A binder for this site had to reconcile two kinds of chemistry. The target, a flavodoxin-like domain-containing protein from Spirochaetota, presented leucine, phenylalanine and methionine side chains that favor burial, alongside lysines whose charged tips favor water.

Target sequence: MNLVIVYDSVFGNTKELAQTMGAAAASHSTVVVKHRGEVTSQDISQADMVVVASPTRAFNPTPELKEFLKDMAPGSLTGKRVAAWDTRVDVAKVNSKLLSGMVSLFGYAAPKLLTILKKKGGTAAAEAEGFFVEDKEGPVMPGEAQRAEAWISTLVKSSGERS

Starting minibinder, 73 residues in four helices: GLSSDELIDKLTDFVLKGYEYEAGNFAPSKEDAYAFFLDKLGADPDAELEDAARKYFSKYPKREFEILYEYIN

In silico complex, binder last:
């Protein structure tokens, strides 16, 4: 099956995990991993699965990734499996009731990305997922790279059975 | 640093402006995002959004909204 991972990244953490996922998925799929500014319509059209990723910045994906997805033609993801993930700070470890409350109100990037992908016709391969960074500039929290490898490997195996 | 009032003003502005990024992606409009905010706060349905946002922030000590301010910047 053909997998495309489209990412945006500000401090390199999301890029690093996207590359890690691509390497893990290569055993079961033909994988393209590209920054949103480099991905082509042909990359998308040839994909069986499209996975998008962004850091969570002020409760949202990057504006540029959001606009990239919104600019896709209606129905362009019909017949494709989709998934979304983000990188996020673990707010439970920040002792702040206000921050926790605001995260509860406004959420994270990945659920918003997944909503857009579904509006373009995609079928969700999984619920939106998040991976932790130590702080906004990184690094990726210990164990999260392995969790990301396991997560994407499960998706590519399942989608191969359901295509 | 910023005073409590300055932080509350900046965070209120962020909440009101932050919903502009939600239009057409996650929430259908910023009005829907503001209604969501009011509902989560348990605010009076007729309340002004700015007043509701200011009330939400003003009940926390300065440290709490300093942390939030750093998170959104």
């Amino acid at each position: 099956m053909n997998l495309v991972i489209v990412y945006d990244s500000v401090f390199g953490n999301t890029k690093e995990l996207a590359q890690t996922m691509g390497a893990a998925a290569a055993s079961h799929s033909t994988v393209v991993v590209k920054h949103r500014g480099e991905v082509t319509s042909q990359d998308i059209s040839q994909a069986d699965m499209v996975v998008v990723a962004s850091p969570t910045r002020a409760f949202n994906p990057t504006p540029e990734l959001k606009e990239f997805l919104k600019d896709m033609a209606p129905g362009s993801l019909t017949g494709k499996r989709v998934a979304a993930w983000d990188t996020r700070v673990d707010v439970a470890k920040v002792n702040s009731k206000l921050l926790s409350g605001m995260v509860s109100l406004f959420g994270y990037a990945a659920p918003k990305l997944l909503t857009i992908l579904k509006k373009k016709g995609g079928t969700a391969a999984a619920e939106a997922e998040g991976f932790f960074v130590e702080d906004k500039e990184g690094p990726v929290m210990p164990g999260e790279a392995q969790r990301a490898e396991a997560w994407i490997s499960t998706l590519v195996k399942s989608s191969g059975e359901r295509s | 640093g910023l005073s409590s009032d300055e932080l509350i003003d900046k965070l209120t502005d962020f909440v009101l402006k932050g919903y502009e990024y939600e239009a057409g992606n996650f929430a259908p409009s910023k009005e829907d995002a503001y209604a969501f905010f009011l509902d989560k706060l348990g605010a009076d349905p007729d309340a002004e959004l700015e007043d509701a946002a200011r009330k939400y922030f003003s009940k926390y000590p300065k440290r709490e909204f300093e942390i939030l301010y750093e998170y959104i910047n």

All structures and binding outcomes described here were computed, and none came from an assay. A script chose the changes, making each variant from the best binder so far, the current lead. Residues belong to the binder unless identified as the target's.

## Variant 1: Gly24 and Leu68

This variant had leucine in place of Gly24 and asparagine in place of Leu68. Gly24 had no stable contact, while Leu68, in helix 4, rested against the target's Leu98 and Met102. The predicted binding outlook was strongly negative, and the starting design remained the current lead. No reliable bound arrangement emerged. Burying a polar amide against nonpolar side chains was probably costly, although the two changes were not separated.

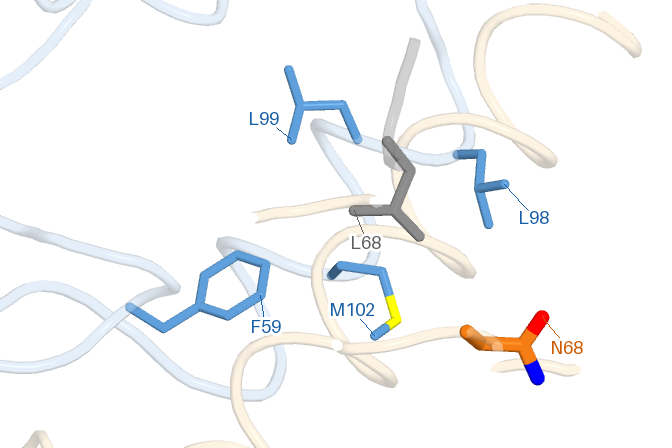
Asparagine in place of Leu68, overlaid on the earlier pose near target Phe59, Leu98, Leu99 and Met102, with the old side chain gray, the new one orange and target residues blue. The close-ups each come from a single predicted structure, whose polar contacts are dashed; the text counts only contacts that most of the models share.

## Variant 2: Phe36, Glu64 and Asn73

Histidine stood in place of both Phe36 and Glu64, and glycine in place of Asn73. Phe36 had lain against target Leu105, and Asn73 had grazed target Lys136. Glu64, in helix 4, had hydrogen-bonded to the target's Ser96 and the backbone of its Lys97 and Leu98. The computed call was that binding was sharply down, and the changes were dropped. The complex could not be modelled with confidence. Histidine may have been unable to reproduce the carboxylate's hydrogen bonds.

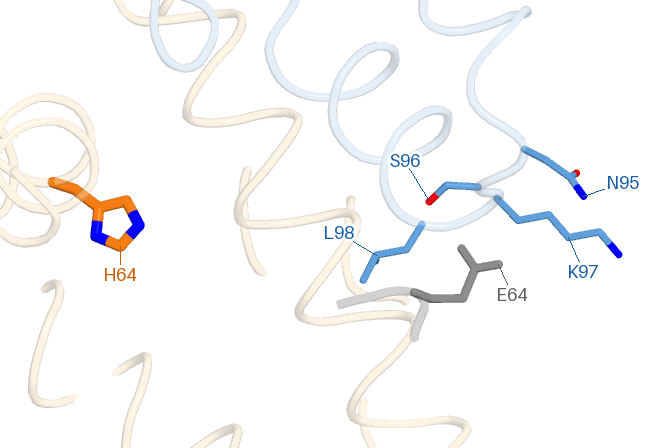
Histidine in place of Glu64, overlaid on the earlier pose near target Ser96, Lys97 and Leu98.

## Variant 3: Ile72

The only change was threonine in place of Ile72, which met the target's Ala58 and Phe59 from the end of helix 4. The threonine form was predicted to grip far less tightly and was discarded. It found no convincing position on the target. Both residues are beta-branched, so the likely cause was trading hydrocarbon for a hydroxyl beside a nonpolar patch.

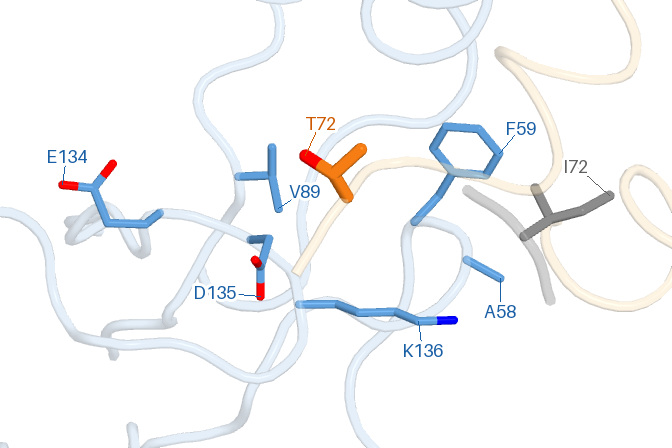
Threonine in place of Ile72, overlaid on the earlier pose near target Ala58, Phe59 and Val89.

## Variant 4: Val15 and Glu64

Leucine was put in place of Val15, a helix 1 contact with target Phe106, and tryptophan in place of the hydrogen-bonding Glu64. The modelled outlook for binding was much poorer, and neither change was kept. The bound geometry was uncertain, but an indole cannot accept hydrogen bonds as a carboxylate does, which offered one explanation.

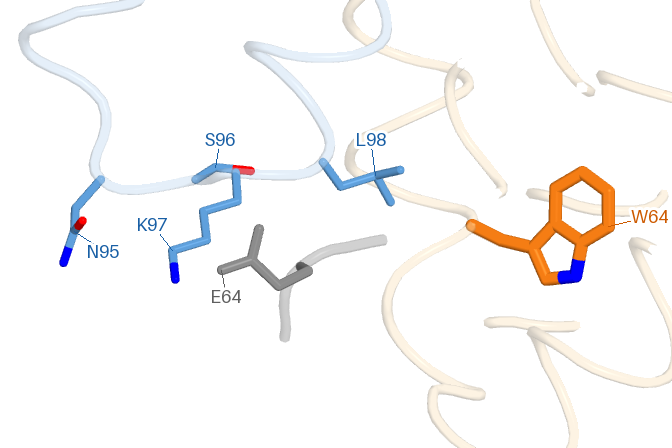
Tryptophan in place of Glu64, overlaid on the earlier pose near target Asn95 through Leu98.

## Variant 5: Glu22, Asn25 and Glu64

This variant carried alanine in place of Glu22, leucine in place of Asn25 and glutamine in place of Glu64, the partner of target Ser96. From helix 1, Glu22 had brushed target Asn60, Lys66 and Lys112, and Asn25 target Lys70, Thr115, Ile116 and Lys119. The prediction put binding far down, and the current lead stood. No dependable complex resulted. Glutamine keeps glutamate's shape without its charge, so the charge may have mattered, though the other changes could also have been responsible.

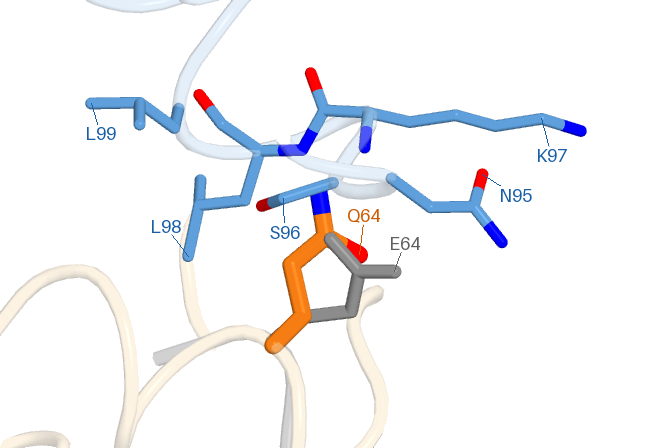
Glutamine in place of Glu64, overlaid on the earlier pose near target Asn95 through Leu99.

## Variant 6: Glu22, Glu64 and Phe65

Leucine went in place of the peripheral Glu22, tryptophan in place of Glu64 and glycine in place of Phe65. The latter two had both lain against target Leu98. This form was expected to hold the target much more loosely and was set aside. Its placement was unresolved. Glycine, a poor helix former, may have compounded the loss of the carboxylate by loosening helix 4.

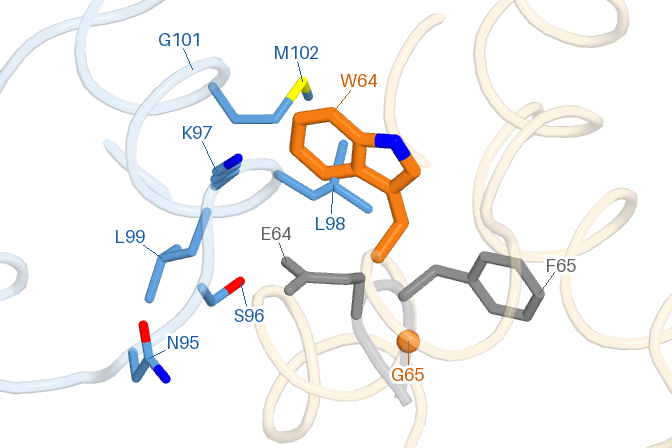
Tryptophan in place of Glu64 and glycine in place of Phe65, overlaid on the earlier pose near target Ser96, Leu98 and Met102.

## Variant 7: Ala23, Phe26 and Glu70

The changes were valine in place of Ala23, histidine in place of Phe26 and methionine in place of Glu70. Ala23 had no lasting contact, Phe26 skimmed target Lys112 and Thr115, and Glu70 just reached target Lys136. The computed binding outlook was strongly unfavorable, and all were dropped. No trustworthy complex formed, a result that such faint original contacts did not explain.

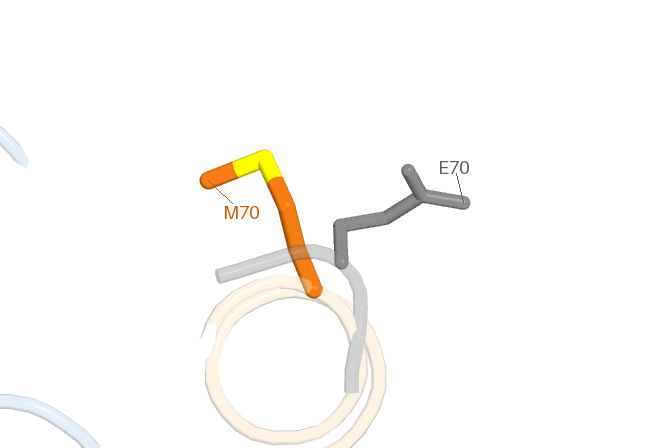
Methionine in place of Glu70, overlaid on the earlier pose, with no target residue near enough to draw.

## Variant 8: Phe14, Asn25 and Glu64

Tyrosine stood in place of Phe14, phenylalanine in place of the lightly engaged Asn25, and glycine in place of Glu64. Phe14, in helix 1, had covered target Ala58 and Phe59, while Glu64 had bonded to target Ser96. The call was a steep fall in predicted binding, leaving the current lead unchanged. The binder could not be placed reliably. Glycine removed the hydrogen-bonding side chain altogether, a plausible cause, though either new aromatic could have contributed.

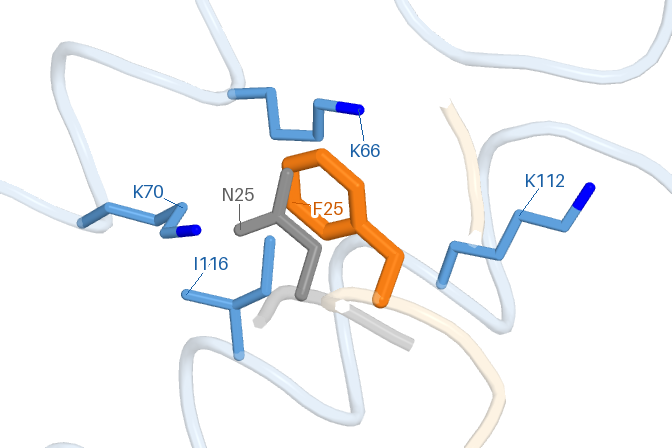
Phenylalanine in place of Asn25, overlaid on the earlier pose near target Lys66, Lys70, Lys112 and Ile116.

## Variant 9: Phe26 and Tyr60

This variant had tyrosine in place of Phe26, which skirted target Lys112 and Thr115, and arginine in place of Tyr60, a loop residue lying on target Lys97 and Leu98. Its modelled grip was far weaker, and it was not retained. No clear binding mode appeared. Arginine may have been repelled by the target lysine while covering the leucine less well.

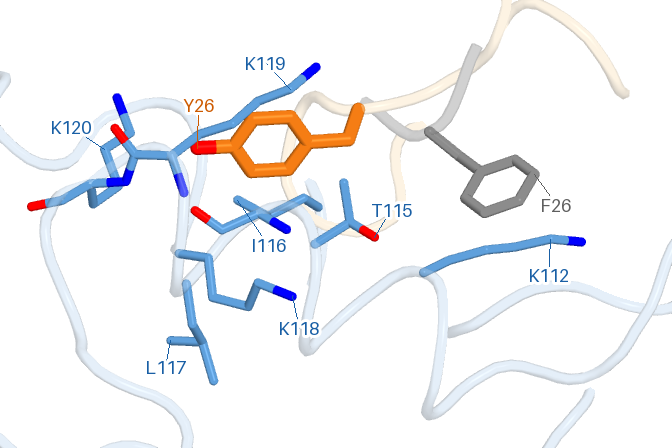
Tyrosine in place of Phe26, overlaid on the earlier pose near target Lys112, Thr115 and Ile116.

## Variant 10: Glu22, Phe36 and Tyr60

Isoleucine was put in place of Glu22, histidine in place of Phe36 and phenylalanine in place of Tyr60. Glu22 had grazed target Asn60, Lys66 and Lys112; Phe36, in helix 2, had met target Leu105; and Tyr60 had covered target Lys97 and Leu98. The predicted binding outlook was strongly positive, and this variant became the current lead.

Ile22 settled against target Phe106, His36 hydrogen-bonded to the backbone of target Leu105, and Phe60 kept the tyrosine's partners. Target Phe106 also gained contact with Phe14 while losing its packing with Tyr19. Nonpolar burial and a directional bond probably helped, but no change could be credited alone. Histidine at 36 had also appeared in variant 2, which pointed to the other changes there as the trouble.

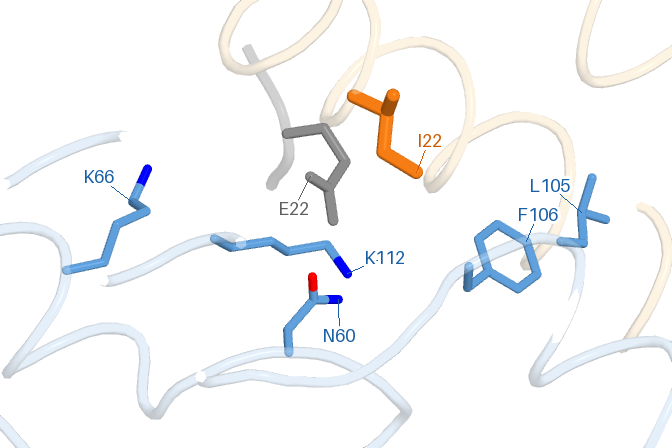
Isoleucine in place of Glu22, with target Asn60, Lys66, Leu105, Phe106 and Lys112.

## Variant 11: Gly24 and Lys30

Glutamate went in place of Gly24 in helix 1, and arginine in place of Lys30 in helix 2. Neither original residue had engaged the target consistently. The computed call was that binding was up, and both changes were carried forward.

Glu24 only brushed target Lys70, and Arg30 made no stable contact. Elsewhere, Ile22 reached target Lys112 and Lys40 hydrogen-bonded to target Ser104, while the Asn73 backbone lost a hydrogen bond to target Lys136. Replacing glycine may have steadied the helix, and a negative charge may have suited the nearby target lysines.

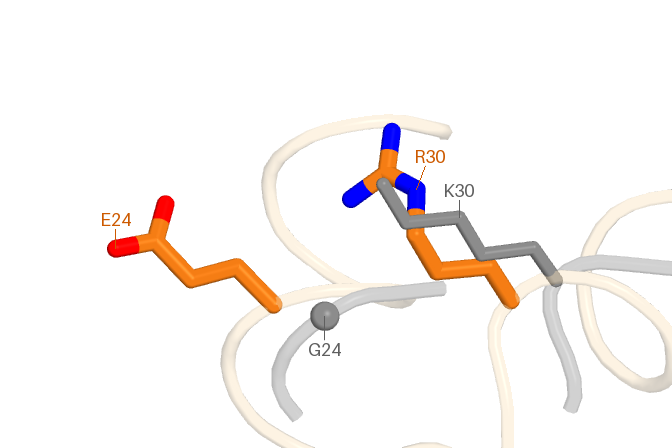
Glutamate in place of Gly24 and arginine in place of Lys30, with no target residue near enough to draw.

## Variant 12: Tyr19 and Lys40

The changes were isoleucine in place of Tyr19, now only grazing target Phe106, and tyrosine in place of Lys40, which bonded to target Ser104 and leaned on target Leu105. This form was predicted to grip about as tightly, so the current lead stayed.

Ile19 packed against target Phe106, and Tyr40 lay on the target's Gly101 and Leu105, hydrogen-bonding to the glycine's backbone. Losses included the His36 hydrogen bond and the contacts of Phe14 with target Phe106 and Phe57 with target Met102. Gains and losses apparently cancelled.

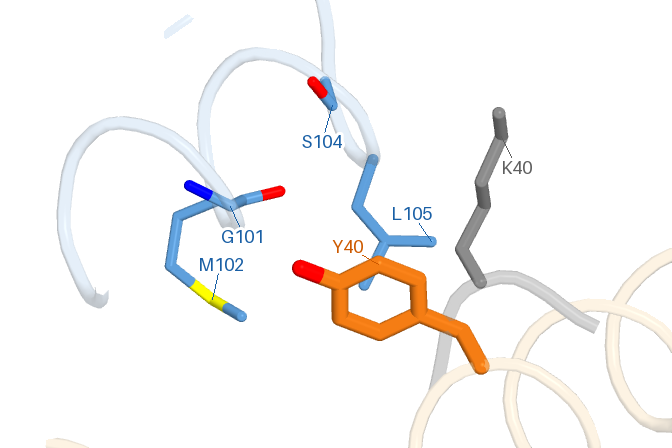
Tyrosine in place of Lys40, with target Gly101, Met102, Ser104 and Leu105.

## Variant 13: Glu70

Asparagine stood in place of Glu70, a helix 4 residue in glancing contact with target Lys136. The modelled binding outlook was neutral, and the change was not adopted. Asn70 touched that lysine just as lightly, and the Asn73 backbone regained its bond to it. Such peripheral hydrogen bonds probably earned little in competition with water.

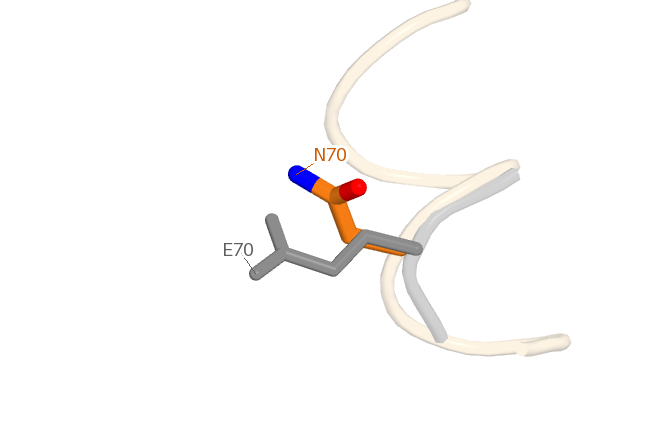
Asparagine in place of Glu70, with no target residue near enough to draw.

## Variant 14: His36, Lys40 and Tyr71

This variant carried leucine in place of His36, tyrosine in place of Lys40 and tryptophan in place of Tyr71. His36 and Lys40 had hydrogen-bonded to the target's Leu105 backbone and Ser104, respectively, while Tyr71 in helix 4 had met target Phe59, Val91 and Leu99. The prediction had binding down, and the variant was dropped.

Trp71 kept those partners and added target Val89, and Tyr40 again bonded to target Gly101, but Leu36 had no stable contact. Ile22 parted from target Lys112, and Phe57 from target Met102. The larger ring apparently did not compensate. Since variant 12 had lost the His36 bond without a net penalty, that loss alone was an incomplete explanation.

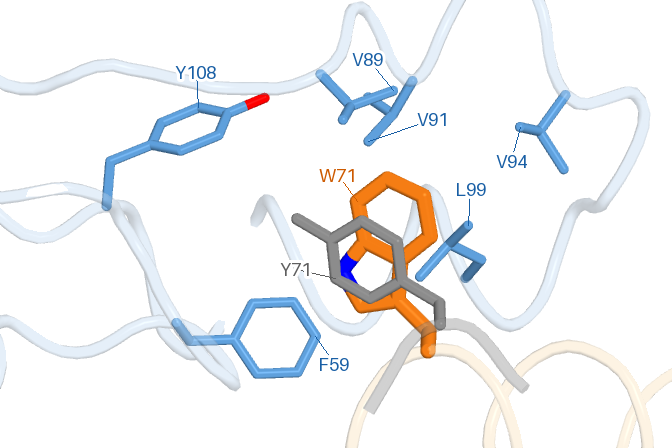
Tryptophan in place of Tyr71, with target Phe59, Val89, Val91 and Leu99.

## Variant 15: Phe37 and Phe60

Lysine was put in place of Phe37, which covered target Leu105 and Phe106 from helix 2, and isoleucine in place of Phe60, which lay on target Lys97 and Leu98. This form was computed to grip far less tightly and was discarded.

Lys37 touched the same partners, whereas Ile60 kept only target Leu98. The His36 hydrogen bond disappeared, as did contacts of Tyr56 with target Met102 and Leu68 with target Phe59. A charged side chain against nonpolar ones probably paid a desolvation cost even though contact persisted.

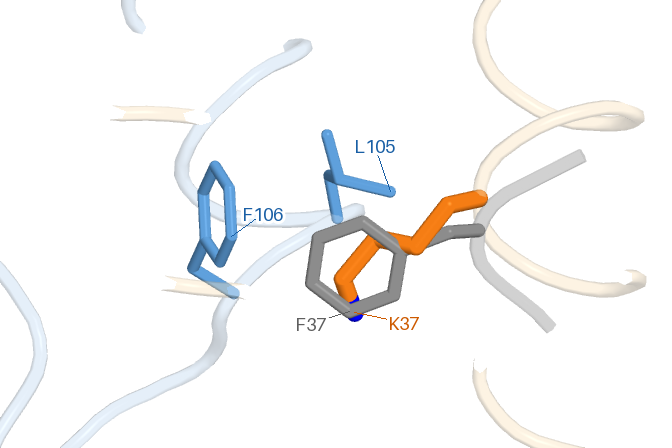
Lysine in place of Phe37, with target Leu105 and Phe106.

## Variant 16: Phe14 and Ile67

Leucine went in place of Phe14, which spanned target Ala58, Phe59 and Phe106, and asparagine in place of Ile67, which rested on target Ser96. The predicted binding outlook was negative, and neither change was kept.

Leu14 merely skimmed target Phe106, and Asn67 target Ser96. Val15, Tyr21 and Lys40 also lost interactions with the target. Leucine probably lacked the reach of the ring, although the polar Asn67 may have shared the blame.

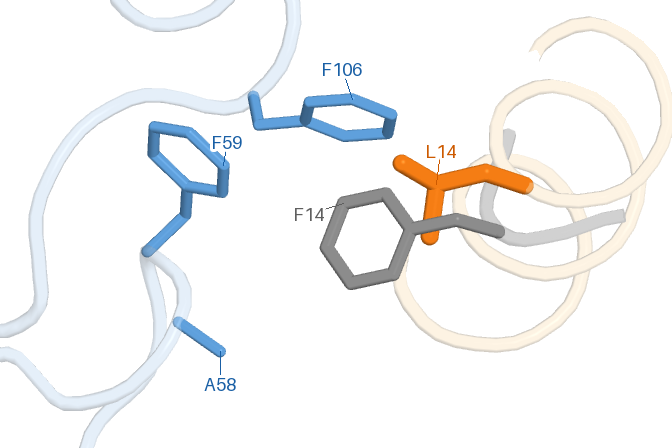
Leucine in place of Phe14, with target Ala58, Phe59 and Phe106.

## Variant 17: Phe65

The single change was leucine in place of Phe65, which pressed on target Leu98 from helix 4. The computed call was that binding was up, and this variant became the current lead. Leu65 scarcely reached that target leucine, so the contacts did not explain the gain. Leucine's greater preference for helices was one possibility.

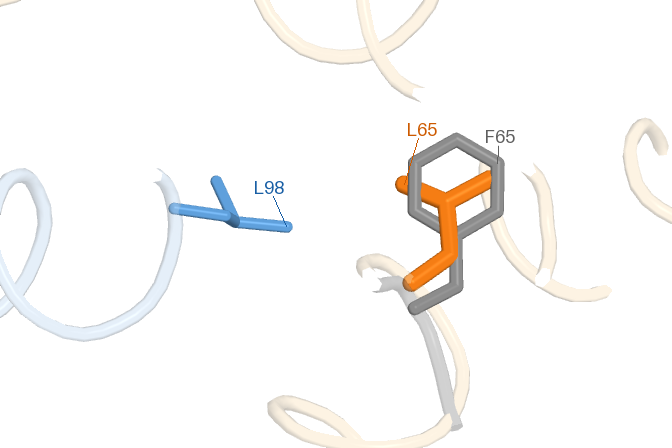
Leucine in place of Phe65, with target Leu98.

## The resulting design

Variant 17 was the best overall, predicted to bind far better than the starting design and with a confidently modelled interface. It carried Ile22, Glu24, Arg30, His36, Phe60 and Leu65.

Final sequence: GLSSDELIDKLTDFVLKGYEYIAENFAPSREDAYAHFLDKLGADPDAELEDAARKYFSKFPKRELEILYEYIN

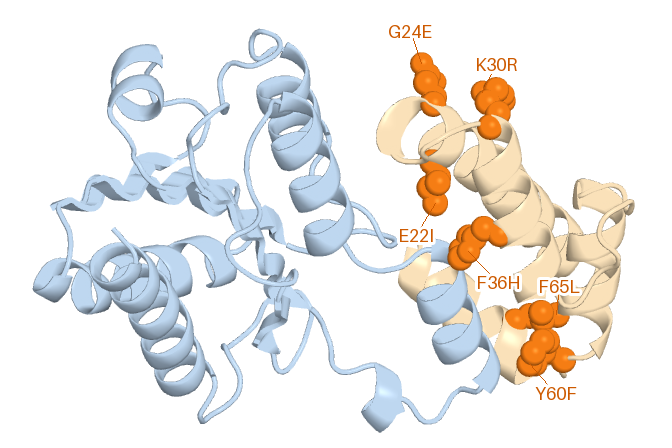
The whole final complex, with the target pale blue, the binder pale orange and side chains that differ from the start as orange spheres.

## What the target asked of a binder

The predictions favored continuous nonpolar cover. Phe14, Leu68, Tyr71 and Ile72 surrounded target Phe59; Tyr56, Phe57, Phe60 and Leu68 covered the target's Leu98 and Met102 patch; and Phe14, Val15, Ile22 and Phe37 met target Phe106. The preferred designs had aromatic rings at binder positions 14, 37 and 60 and aliphatic side chains at 22, 65, 68 and 72. Of these preferences, only those at 65 and 72 were isolated by single changes.

Polar groups were favored where they had definite partners: Glu64 with the target's Ser96 and Leu98 backbone, His36 with its Leu105 backbone, and the more replaceable Lys40 with its Ser104. Every variant lacking Glu64 was predicted to bind far worse, although each carried other changes.

The predictions argued against giving up that carboxylate, shrinking the ring at 14, or placing polar or charged side chains at 37, 60, 67, 68 or 72. They favored matching the chemistry of each target patch over simply adding contacts.